Interviewer: What surface does the binder cover on this target, probable plastid-lipid-associated protein 8, a chloroplast protein from Mesangiospermae?

Designer: A largely hydrophobic face of strands, bordered by loops and short helices. All structures and outcomes here are computed predictions, with no binding measured.

Interviewer: The target sequence is: MAATASSLTIASSFSEPRTQIHSSRRLNLPLQYSIPYKVLRSRSRRLGLVVSSVSAPNVELRTGPDDLISTLLSKVANSDGGVTLSPEQHKEVAQVAGELQKYCVKEPVKNPLIFGDWEVVYCSRPTSPGGGYRSVIGRLFFKTKEMIQAIDAPDIVRNKVSINAFGFLDGDVSLTGKLKALDSEWVQVIFEPPEIKVGSLEFKYGFESEVKLRITYVDEKLRLGLGSKGSLFVFRRRQ

The starting design, a 76-residue minibinder, is: MSLLYKALMAFAKAMLEEADDDDDDDDENREFYKNIIEFLERNRDNNEAAIFVLAILLFIFARQKTMKYLFGSDDQ

Backbone model:
Amino acid sequence: MAATASSLTIASSFSEPRTQIHSSRRLNLPLQYSIPYKVLRSRSRRLGLVVSSVSAPNVELRTGPDDLISTLLSKVANSDGGVTLSPEQHKEVAQVAGELQKYCVKEPVKNPLIFGDWEVVYCSRPTSPGGGYRSVIGRLFFKTKEMIQAIDAPDIVRNKVSINAFGFLDGDVSLTGKLKALDSEWVQVIFEPPEIKVGSLEFKYGFESEVKLRITYVDEKLRLGLGSKGSLFVFRRRQ
Amino acid sequence: MSLLYKALMAFAKAMLEEADDDDDDDDENREFYKNIIEFLERNRDNNEAAIFVLAILLFIFARQKTMKYLFGSDDQ
Repeated sequence: MAATASSLTIASSFSEPRTQIHSSRRLNLPLQYSIPYKVLRSRSRRLGLVVSSVSAPNVELRTGPDDLISTLLSKVANSDGGVTLSPEQHKEVAQVAGELQKYCVKEPVKNPLIFGDWEVVYCSRPTSPGGGYRSVIGRLFFKTKEMIQAIDAPDIVRNKVSINAFGFLDGDVSLTGKLKALDSEWVQVIFEPPEIKVGSLEFKYGFESEVKLRITYVDEKLRLGLGSKGSLFVFRRRQ
Repeated sequence: MSLLYKALMAFAKAMLEEADDDDDDDDENREFYKNIIEFLERNRDNNEAAIFVLAILLFIFARQKTMKYLFGSDDQ
């Protein structure tokens, strides 16, 4: 039984349109001024717990950031990344995040605490039109197992979403990209086309992409970000 | 027919029915799942084709979650 021409045609059809769209947008930015290398090199290599030798933030901001972090994490616990929260609950999360932002270190983008392994635990706008992750059917058959962002010094971002399909198949979708500091609060990441793993099979599929994120809080436990369209993201540092 | 093929067909048909429930935002999803169903039907004895459909769905699901959860971008 020989492979049919229909199999080759379909594989070509799936990959071709996506590649053409992304190739026209690849010429964005050189990443020459991403992150100061000497700060990254001095602390990020020993442990995920990196503390600046100047511990001044500990002295200035003790009236409640730990309580705000605990409250924030409690409000998003078991929410499937925010998917199950009501609009009022999303507003409550935003209020706590706004108070926590007041305790942020100066120039968080330059702070080496941004490096490490982060679990994505919440997004304020989890809705996708047309039955994405809000779909009852989609959520029944595709279960997110974990959603990880690793930020490696000096400028590598590696995202991974692990999904169980239909209760019996595990797959990973990975994105690797380059991080560039845009200013003291904003970063840009240019992601290469995604890599999809199902069992022992690996595919590259999809397009290069660009995202921008404003870092509004970072410490040893937690990172907050605002997307360019105002979505709030909560990242918890992995142990 | 494989278990994966049956699961993908059941899923695609359920998603198509969900899209038909008067949601104007679902026109692109409706066409997509119609195309998935047609492709699977043409390739019902081809397990490699079913695996490609699964990979596409994993990509779409992860892209939606990754783009919206990590950086708020929805255009690329």

What does p.Asn29Glu + p.Ala55Gly do?

Designer: It ranks higher and becomes the running best, the design each next trial builds on and is compared with. Glu29, in binder helix 2, brushes target Gly131 and Gly132, where Asn had no steady contact. In helix 3, Gly55 sits more lightly than Ala against target Ile196 and Phe203. Such faint contacts don't explain the gain.

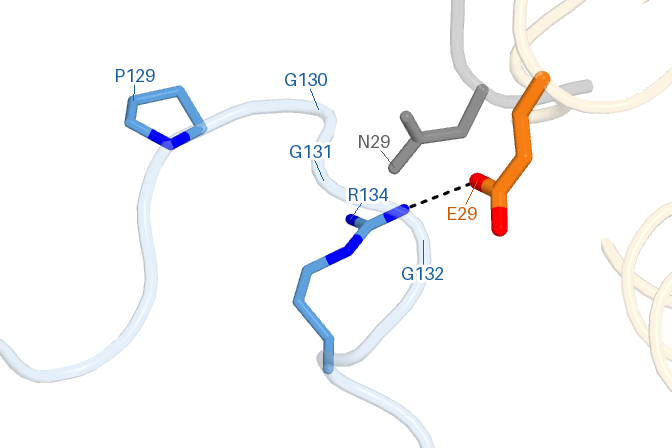
The p.Asn29Glu site near target Gly131 and Gly132, with the old side chain gray, the new orange and the target blue. Only one of the repeated predictions is pictured each time, with dashes for its possible hydrogen bonds; the text counts only contacts that most of the models share.

Interviewer: And p.Phe39Met + p.Leu58Met?

Designer: The rank is about the same, so neither is kept. In helix 3, Met58 retains leucine's target partners Phe142, Ile163 and Gly171, plausibly because it is similarly sized and nonpolar. Position 39, in helix 2, trades target Ile10 for Tyr33.

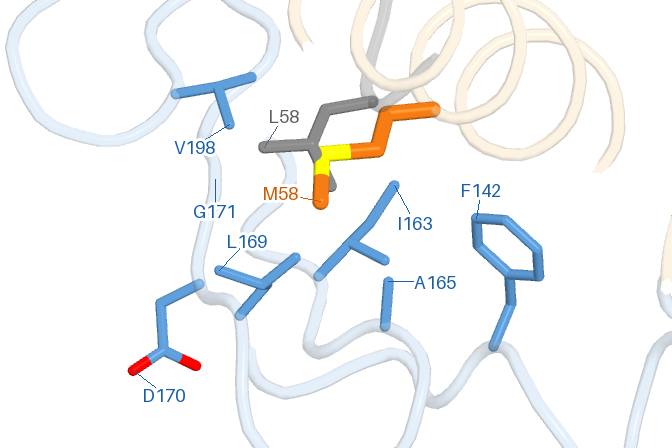
The p.Leu58Met site with target Phe142, Ile163 and Gly171.

Interviewer: What about p.Leu3Phe + p.Leu58Phe + p.Phe59His?

Designer: That is predicted to weaken binding and is dropped. Position 3, in helix 1, still meets target Phe168, while Phe58 extends to target Ala165, Asp170 and Val198. His59 keeps target Pro194, Ile196 and Tyr205, but its more polar ring may suit them less.

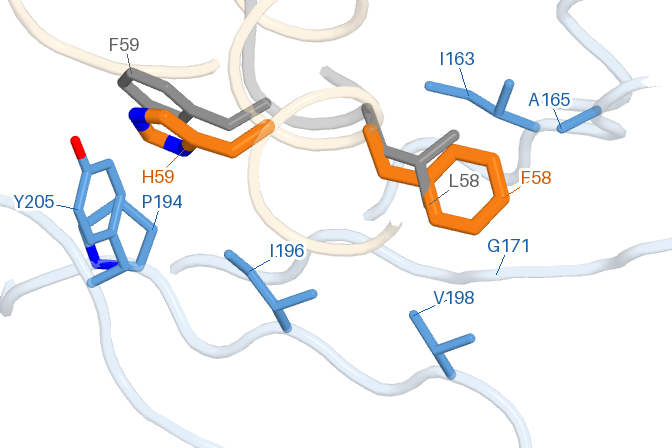
The p.Leu58Phe and p.Phe59His sites with target Ile163, Ile196 and Tyr205.

Interviewer: How does p.Asp25Tyr + p.Ile51Leu + p.Lys68Asp fare?

Designer: It is predicted to bind more tightly, and all three carry forward. Loop residue Tyr25 rests against target Arg43, where Asp had no steady partner. Leu51, in helix 3, keeps target Val198 and Leu201. Loop position 68 loses a hydrogen bond to target Thr19 and grazes Arg125 and Phe233 instead. The binder also shifts, so no single replacement earns the credit.

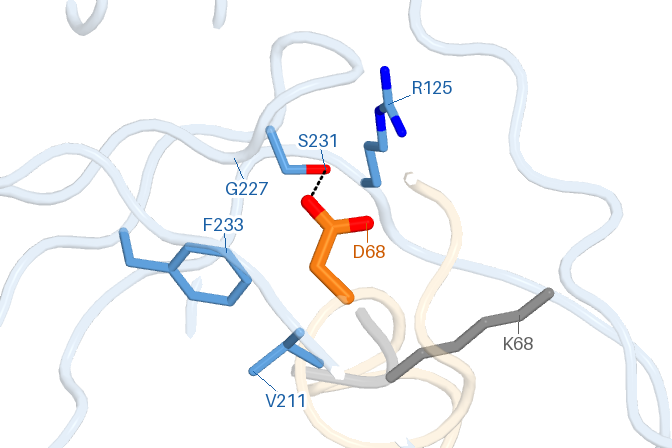
The p.Lys68Asp site with target Arg125 and Phe233, the old binder overlaid on the new pose.

Interviewer: Next, p.Phe59Tyr + p.Ile60Arg?

Designer: The ranking hardly moves, and the running best stands. Tyr59 holds target Pro194, Ile196 and Tyr205, though not Leu40, suggesting a similar ring can serve. Arg60 gives up isoleucine's light touch on target Val39 and Leu40.

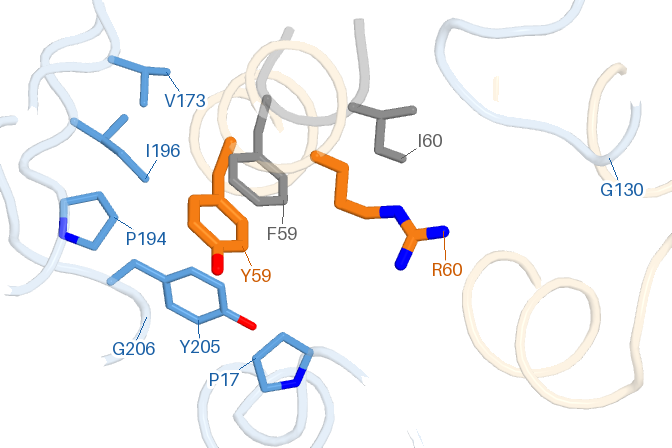
The p.Phe59Tyr and p.Ile60Arg sites with target Pro194, Ile196 and Tyr205.

Interviewer: And p.Phe52Ala + p.Leu58Glu + p.Asp74Glu?

Designer: A large predicted loss, so it is discarded. Glu58 puts a charge against target Phe142 and Ile163, probably at a cost in shed water. Ala52, in helix 3, surrenders the ring's contacts with target Ile21 and Leu27, and loop position 74 loses its hydrogen bond to target Ser228.

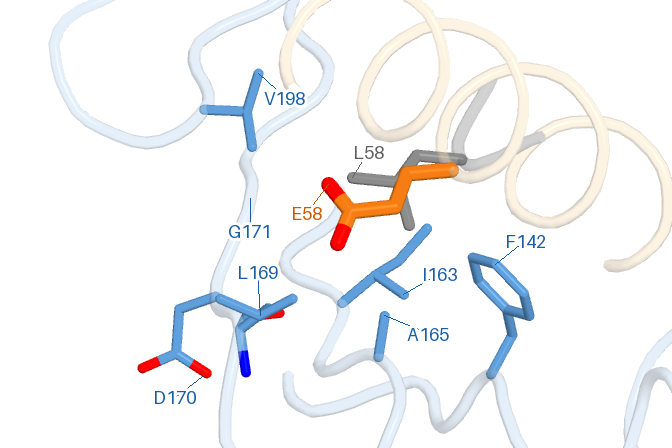
The p.Leu58Glu site with target Phe142, Ile163 and Val198.

Interviewer: What comes of p.Leu8Ser + p.Glu18Tyr, in helix 1?

Designer: It is expected to be a weaker binder and isn't kept. Small, polar Ser8 scarcely reaches target Phe166, which leucine covered, and binder Leu4 loses that ring too. Tyr18 lacks glutamate's hydrogen bond to target Ser135 and only skims Ile137.

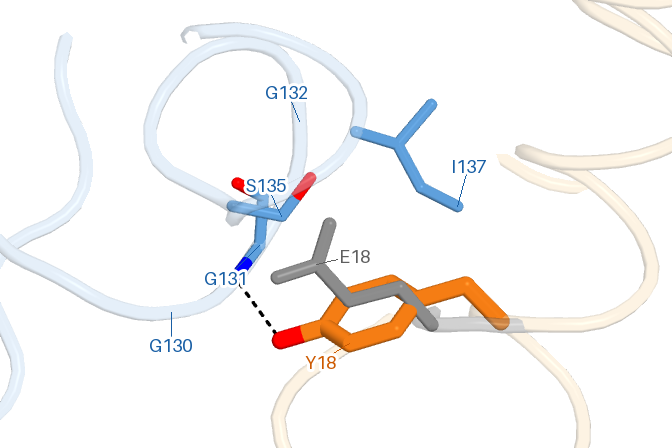
The p.Glu18Tyr site with target Ser135 and Ile137.

Interviewer: And p.Leu8Tyr + p.Glu18Arg + p.Glu48Lys?

Designer: It ranks far lower and is dropped. The old side chains met target Phe166, Ser135 and Ile137, and, from helix 3, Leu27. The new complex is too uncertain to read, so added bulk and reversed charges are only possible causes.

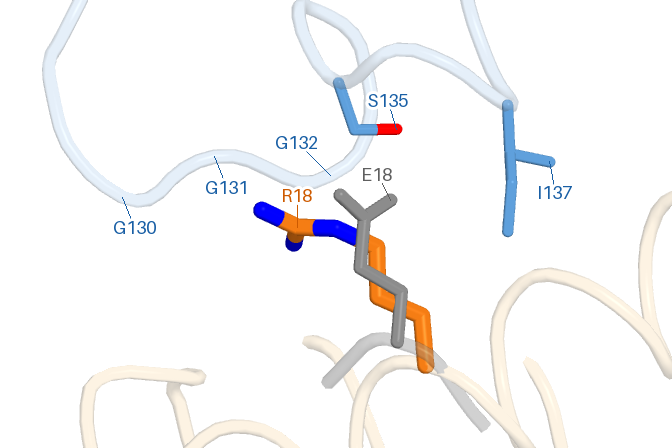
The p.Glu18Arg site with target Ser135 and Ile137.

Interviewer: What about p.Gly55Asp + p.Phe59Met + p.Ala62Ser, in helix 3?

Designer: Binding is predicted to be much weaker, and none is kept. Asp55 sets a charge against target Val198, Met59 loses target Pro194 and Tyr205, and Ser62 loosens alanine's fit with target Val161 and Val173. This nonpolar face probably disfavors the added polarity.

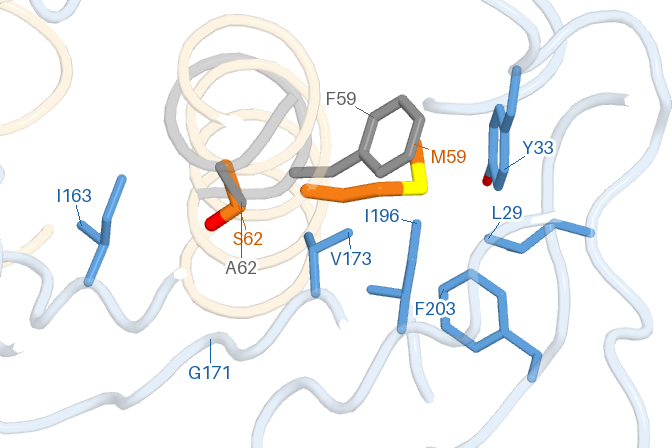
The p.Phe59Met and p.Ala62Ser sites with target Val173, Ile196 and Phe203, the old binder overlaid on the new pose.

Interviewer: And p.Asp22Glu + p.Asp75Glu?

Designer: Essentially no predicted change, so the running best stays. Neither loop aspartate had a steady partner, and the longer glutamates merely brush target Arg134 and Lys229, respectively.

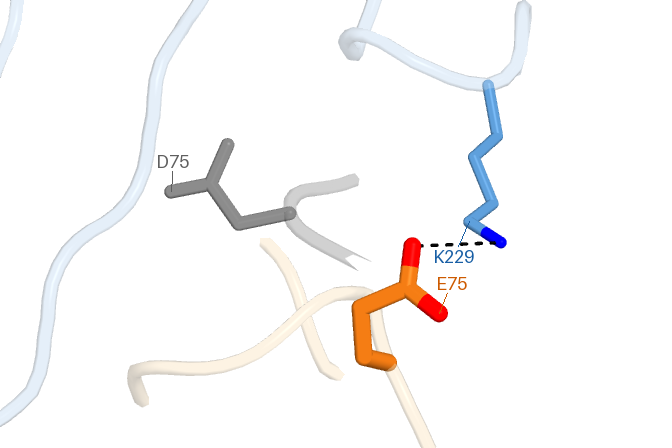
The p.Asp75Glu site with target Lys229, the old binder overlaid on the new pose.

Interviewer: How about p.Phe32Ile + p.Phe39Tyr + p.Asp68Ile?

Designer: It ranks about level and isn't adopted. In helix 2, position 32 moves from target Ile35 and Val39 to Ile10, and position 39 from target Leu29 to Phe14. Ile68 has no steady contact, which suggests aspartate's light ones matter little.

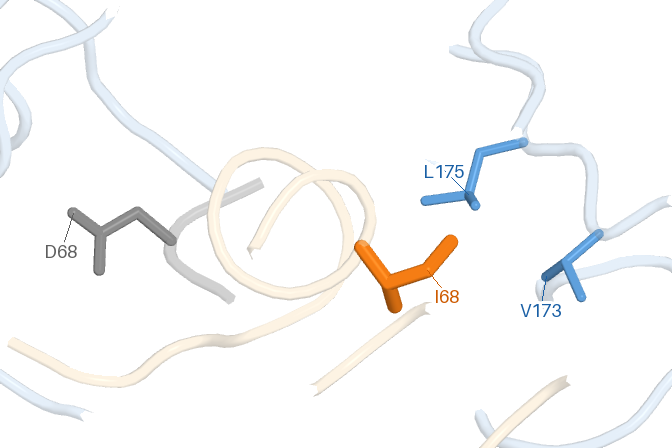
The p.Asp68Ile site with target Val173 and Leu175, the old binder overlaid on the new pose.

Interviewer: Then p.Glu18Ala + p.Asp24Tyr + p.Arg42Ile?

Designer: Predicted binding is about unchanged, and nothing carries over. Ala18 cannot make the hydrogen bond to target Ser135, so that bond looks dispensable. Loop residue Tyr24 gains a glancing contact with target Arg43, while position 42, in helix 2, loses one with target Gln32.

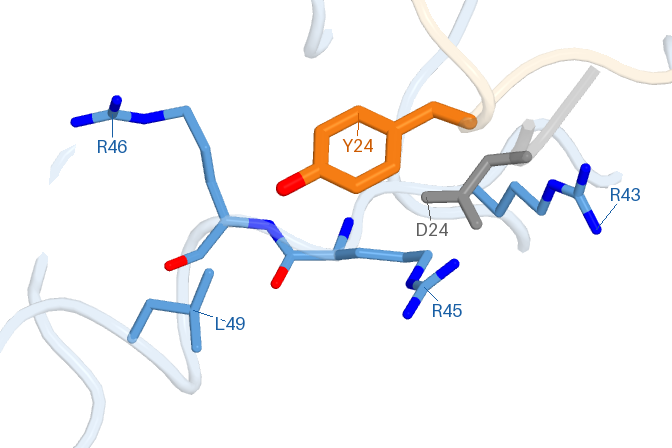
The p.Asp24Tyr site with target Arg43 and Arg45.

Interviewer: And p.Ile60Lys + p.Leu70His + p.Asp75Glu?

Designer: The result is roughly a tie, leaving the running best in place. Lys60 swaps faint contacts with target Val39 and Leu40 for Thr19. Loop residue His70, like leucine, only skims target Leu175 and Val211, though it adds light contacts such as Asn159. Position 75 has no steady partner either way.

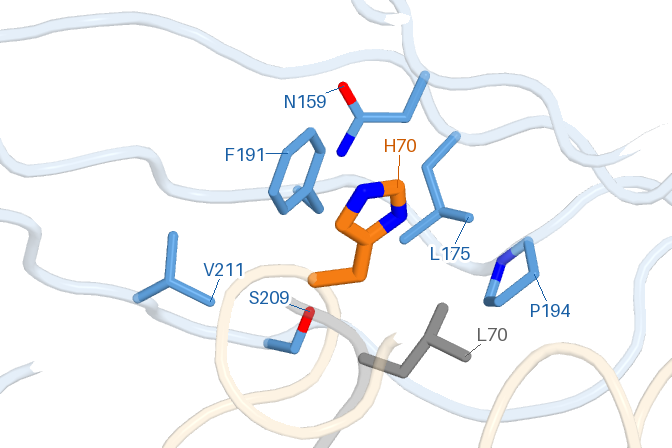
The p.Leu70His site with target Asn159, Leu175 and Val211.

Interviewer: What does p.Ala7Glu + p.Phe52Arg + p.Phe61Tyr do?

Designer: It is predicted to strengthen binding and becomes the running best. In helix 3, Tyr61 keeps target Phe142, adds Tyr133 and Ile163, and hydrogen-bonds to Thr144, including its backbone. A ring with a polar tip plausibly suits that mixed site, though this replacement isn't isolated. Glu7, in helix 1, retains target Phe166 and Phe168. Arg52 keeps target Phe203 and trades Ile21 and Leu27 for Leu29.

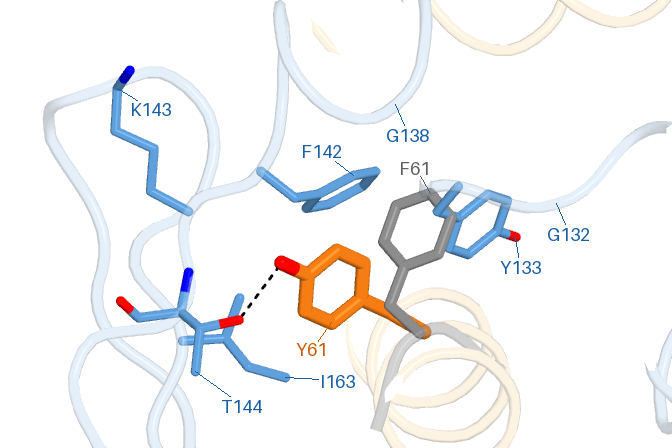
The p.Phe61Tyr site with target Tyr133, Phe142 and Thr144.

Interviewer: And p.Met15Ile + p.Leu54Trp + p.Phe71Met?

Designer: It is expected to be a far weaker binder and is discarded. Ile15, in helix 1, keeps target Ile137. Bulky Trp54, in helix 3, hydrogen-bonds to the backbone of target Asp170 but loses Phe166. Loop residue Met71 meets target Val211, abandoning the ring's seat on Val161, Val173, Ser174 and Leu175. The lost packing may outweigh the new bond.

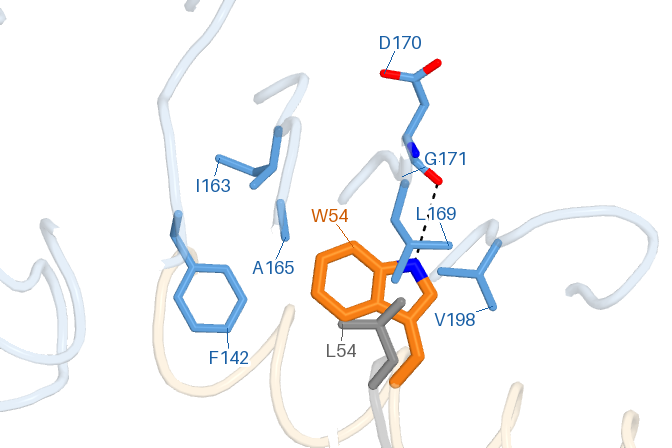
The p.Leu54Trp site with target Phe142, Leu169 and Asp170.

Interviewer: What about p.Glu18Lys + p.Tyr33Leu + p.Leu58Phe?

Designer: This ranks lower and is dropped. Lys18 loosens against target Ile137, and Leu33, in helix 2, loses a faint contact with target Tyr133. Phe58 adds target Ala165, but binder Lys65 loses its hydrogen bond to target Thr144. Both trials with Phe58 fall back, hinting at crowding, though other replacements accompany it.

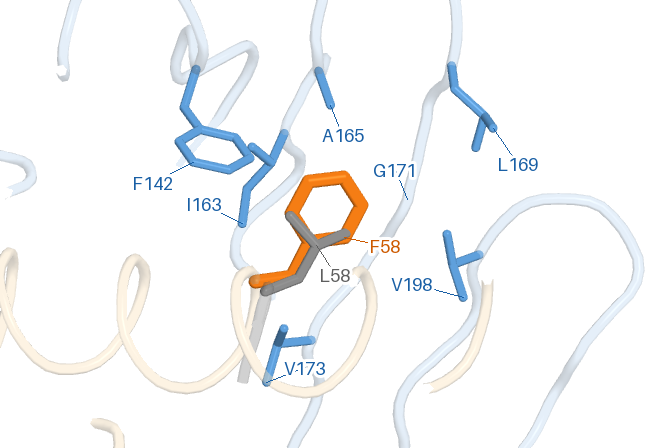
The p.Leu58Phe site with target Phe142, Ile163 and Ala165.

Interviewer: And p.Leu8Ile + p.Glu38Leu + p.Ile56Phe?

Designer: It is predicted to bind more weakly, so none stays. Ile8 still meets target Phe166, and position 38, in helix 2, remains without a steady partner. In helix 3, Phe56 keeps target Tyr205 but exchanges Ile35 and Phe203 for Phe14, perhaps fitting less well than compact isoleucine.

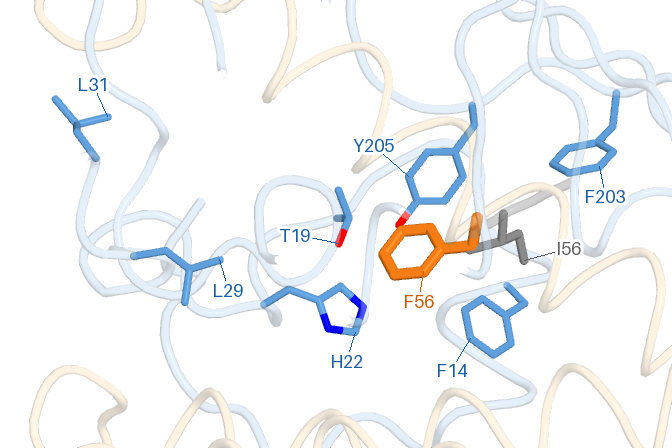
The p.Ile56Phe site with target Phe14, Phe203 and Tyr205.

Interviewer: How does p.Glu28Asn + p.Phe32Leu + p.Glu48Pro fare?

Designer: A predicted loss, and it isn't kept. Position 28, in helix 2, stays marginal near target Ser6. Leu32 leaves target Ile35, Pro36 and Val39 for Ile10, although a similar move with isoleucine was tolerated. Pro48 loosens against target Leu201 and, lacking a backbone NH, might disturb helix 3.

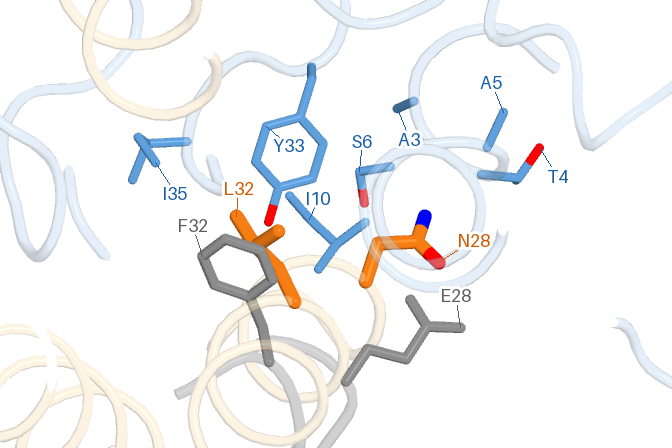
The p.Phe32Leu and p.Glu28Asn sites with target Ser6, Ile10 and Ile35.

Interviewer: Which design is best overall?

Designer: The one carrying p.Ala7Glu + p.Asp25Tyr + p.Asn29Glu + p.Ile51Leu + p.Phe52Arg + p.Ala55Gly + p.Phe61Tyr + p.Lys68Asp. It ranks far above the start, with a confidently predicted interface.

Its sequence is: MSLLYKELMAFAKAMLEEADDDDDYDDEEREFYKNIIEFLERNRDNNEAALRVLGILLFIYARQKTMDYLFGSDDQ

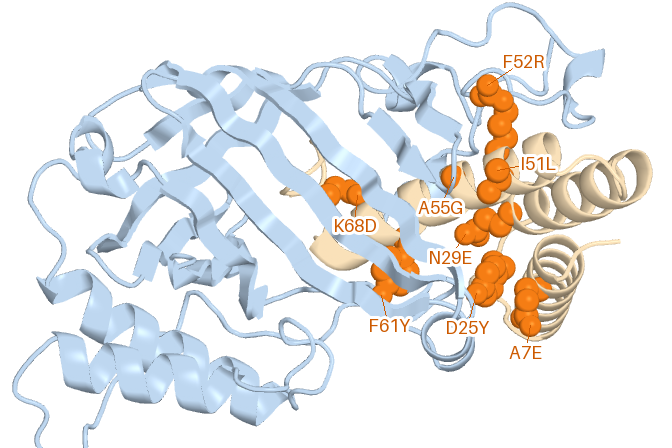
The final complex, target pale blue and binder pale orange, with side chains that differ from the start as orange spheres.

Interviewer: So what does this target want from a binder?

Designer: The predictions favor a nonpolar core with polar anchors at its edge. Binder helix 1 covers target Phe166 and Phe168 with leucines 3, 4 and 8, and target Ile137 and Phe141 with Phe11. Helix 3 suits medium aliphatic side chains at 51, 54, 56 and 58, small ones at 55 and 62, and Phe or Tyr at 59. Binder Tyr61 and Lys65 hydrogen-bond to target Thr144, Lys65 also pairs with target Asp80, and binder Phe71 covers the nearby strands.

With replacements always grouped, the warnings are inferences. The predictions disfavor charge at binder positions 55 and 58, large rings at 54, 56 and 58, positive charge at 18, and giving up Leu8 or Phe71. Loop positions 22, 24 and 75 appear tolerant, and extra contacts alone don't ensure a higher rank.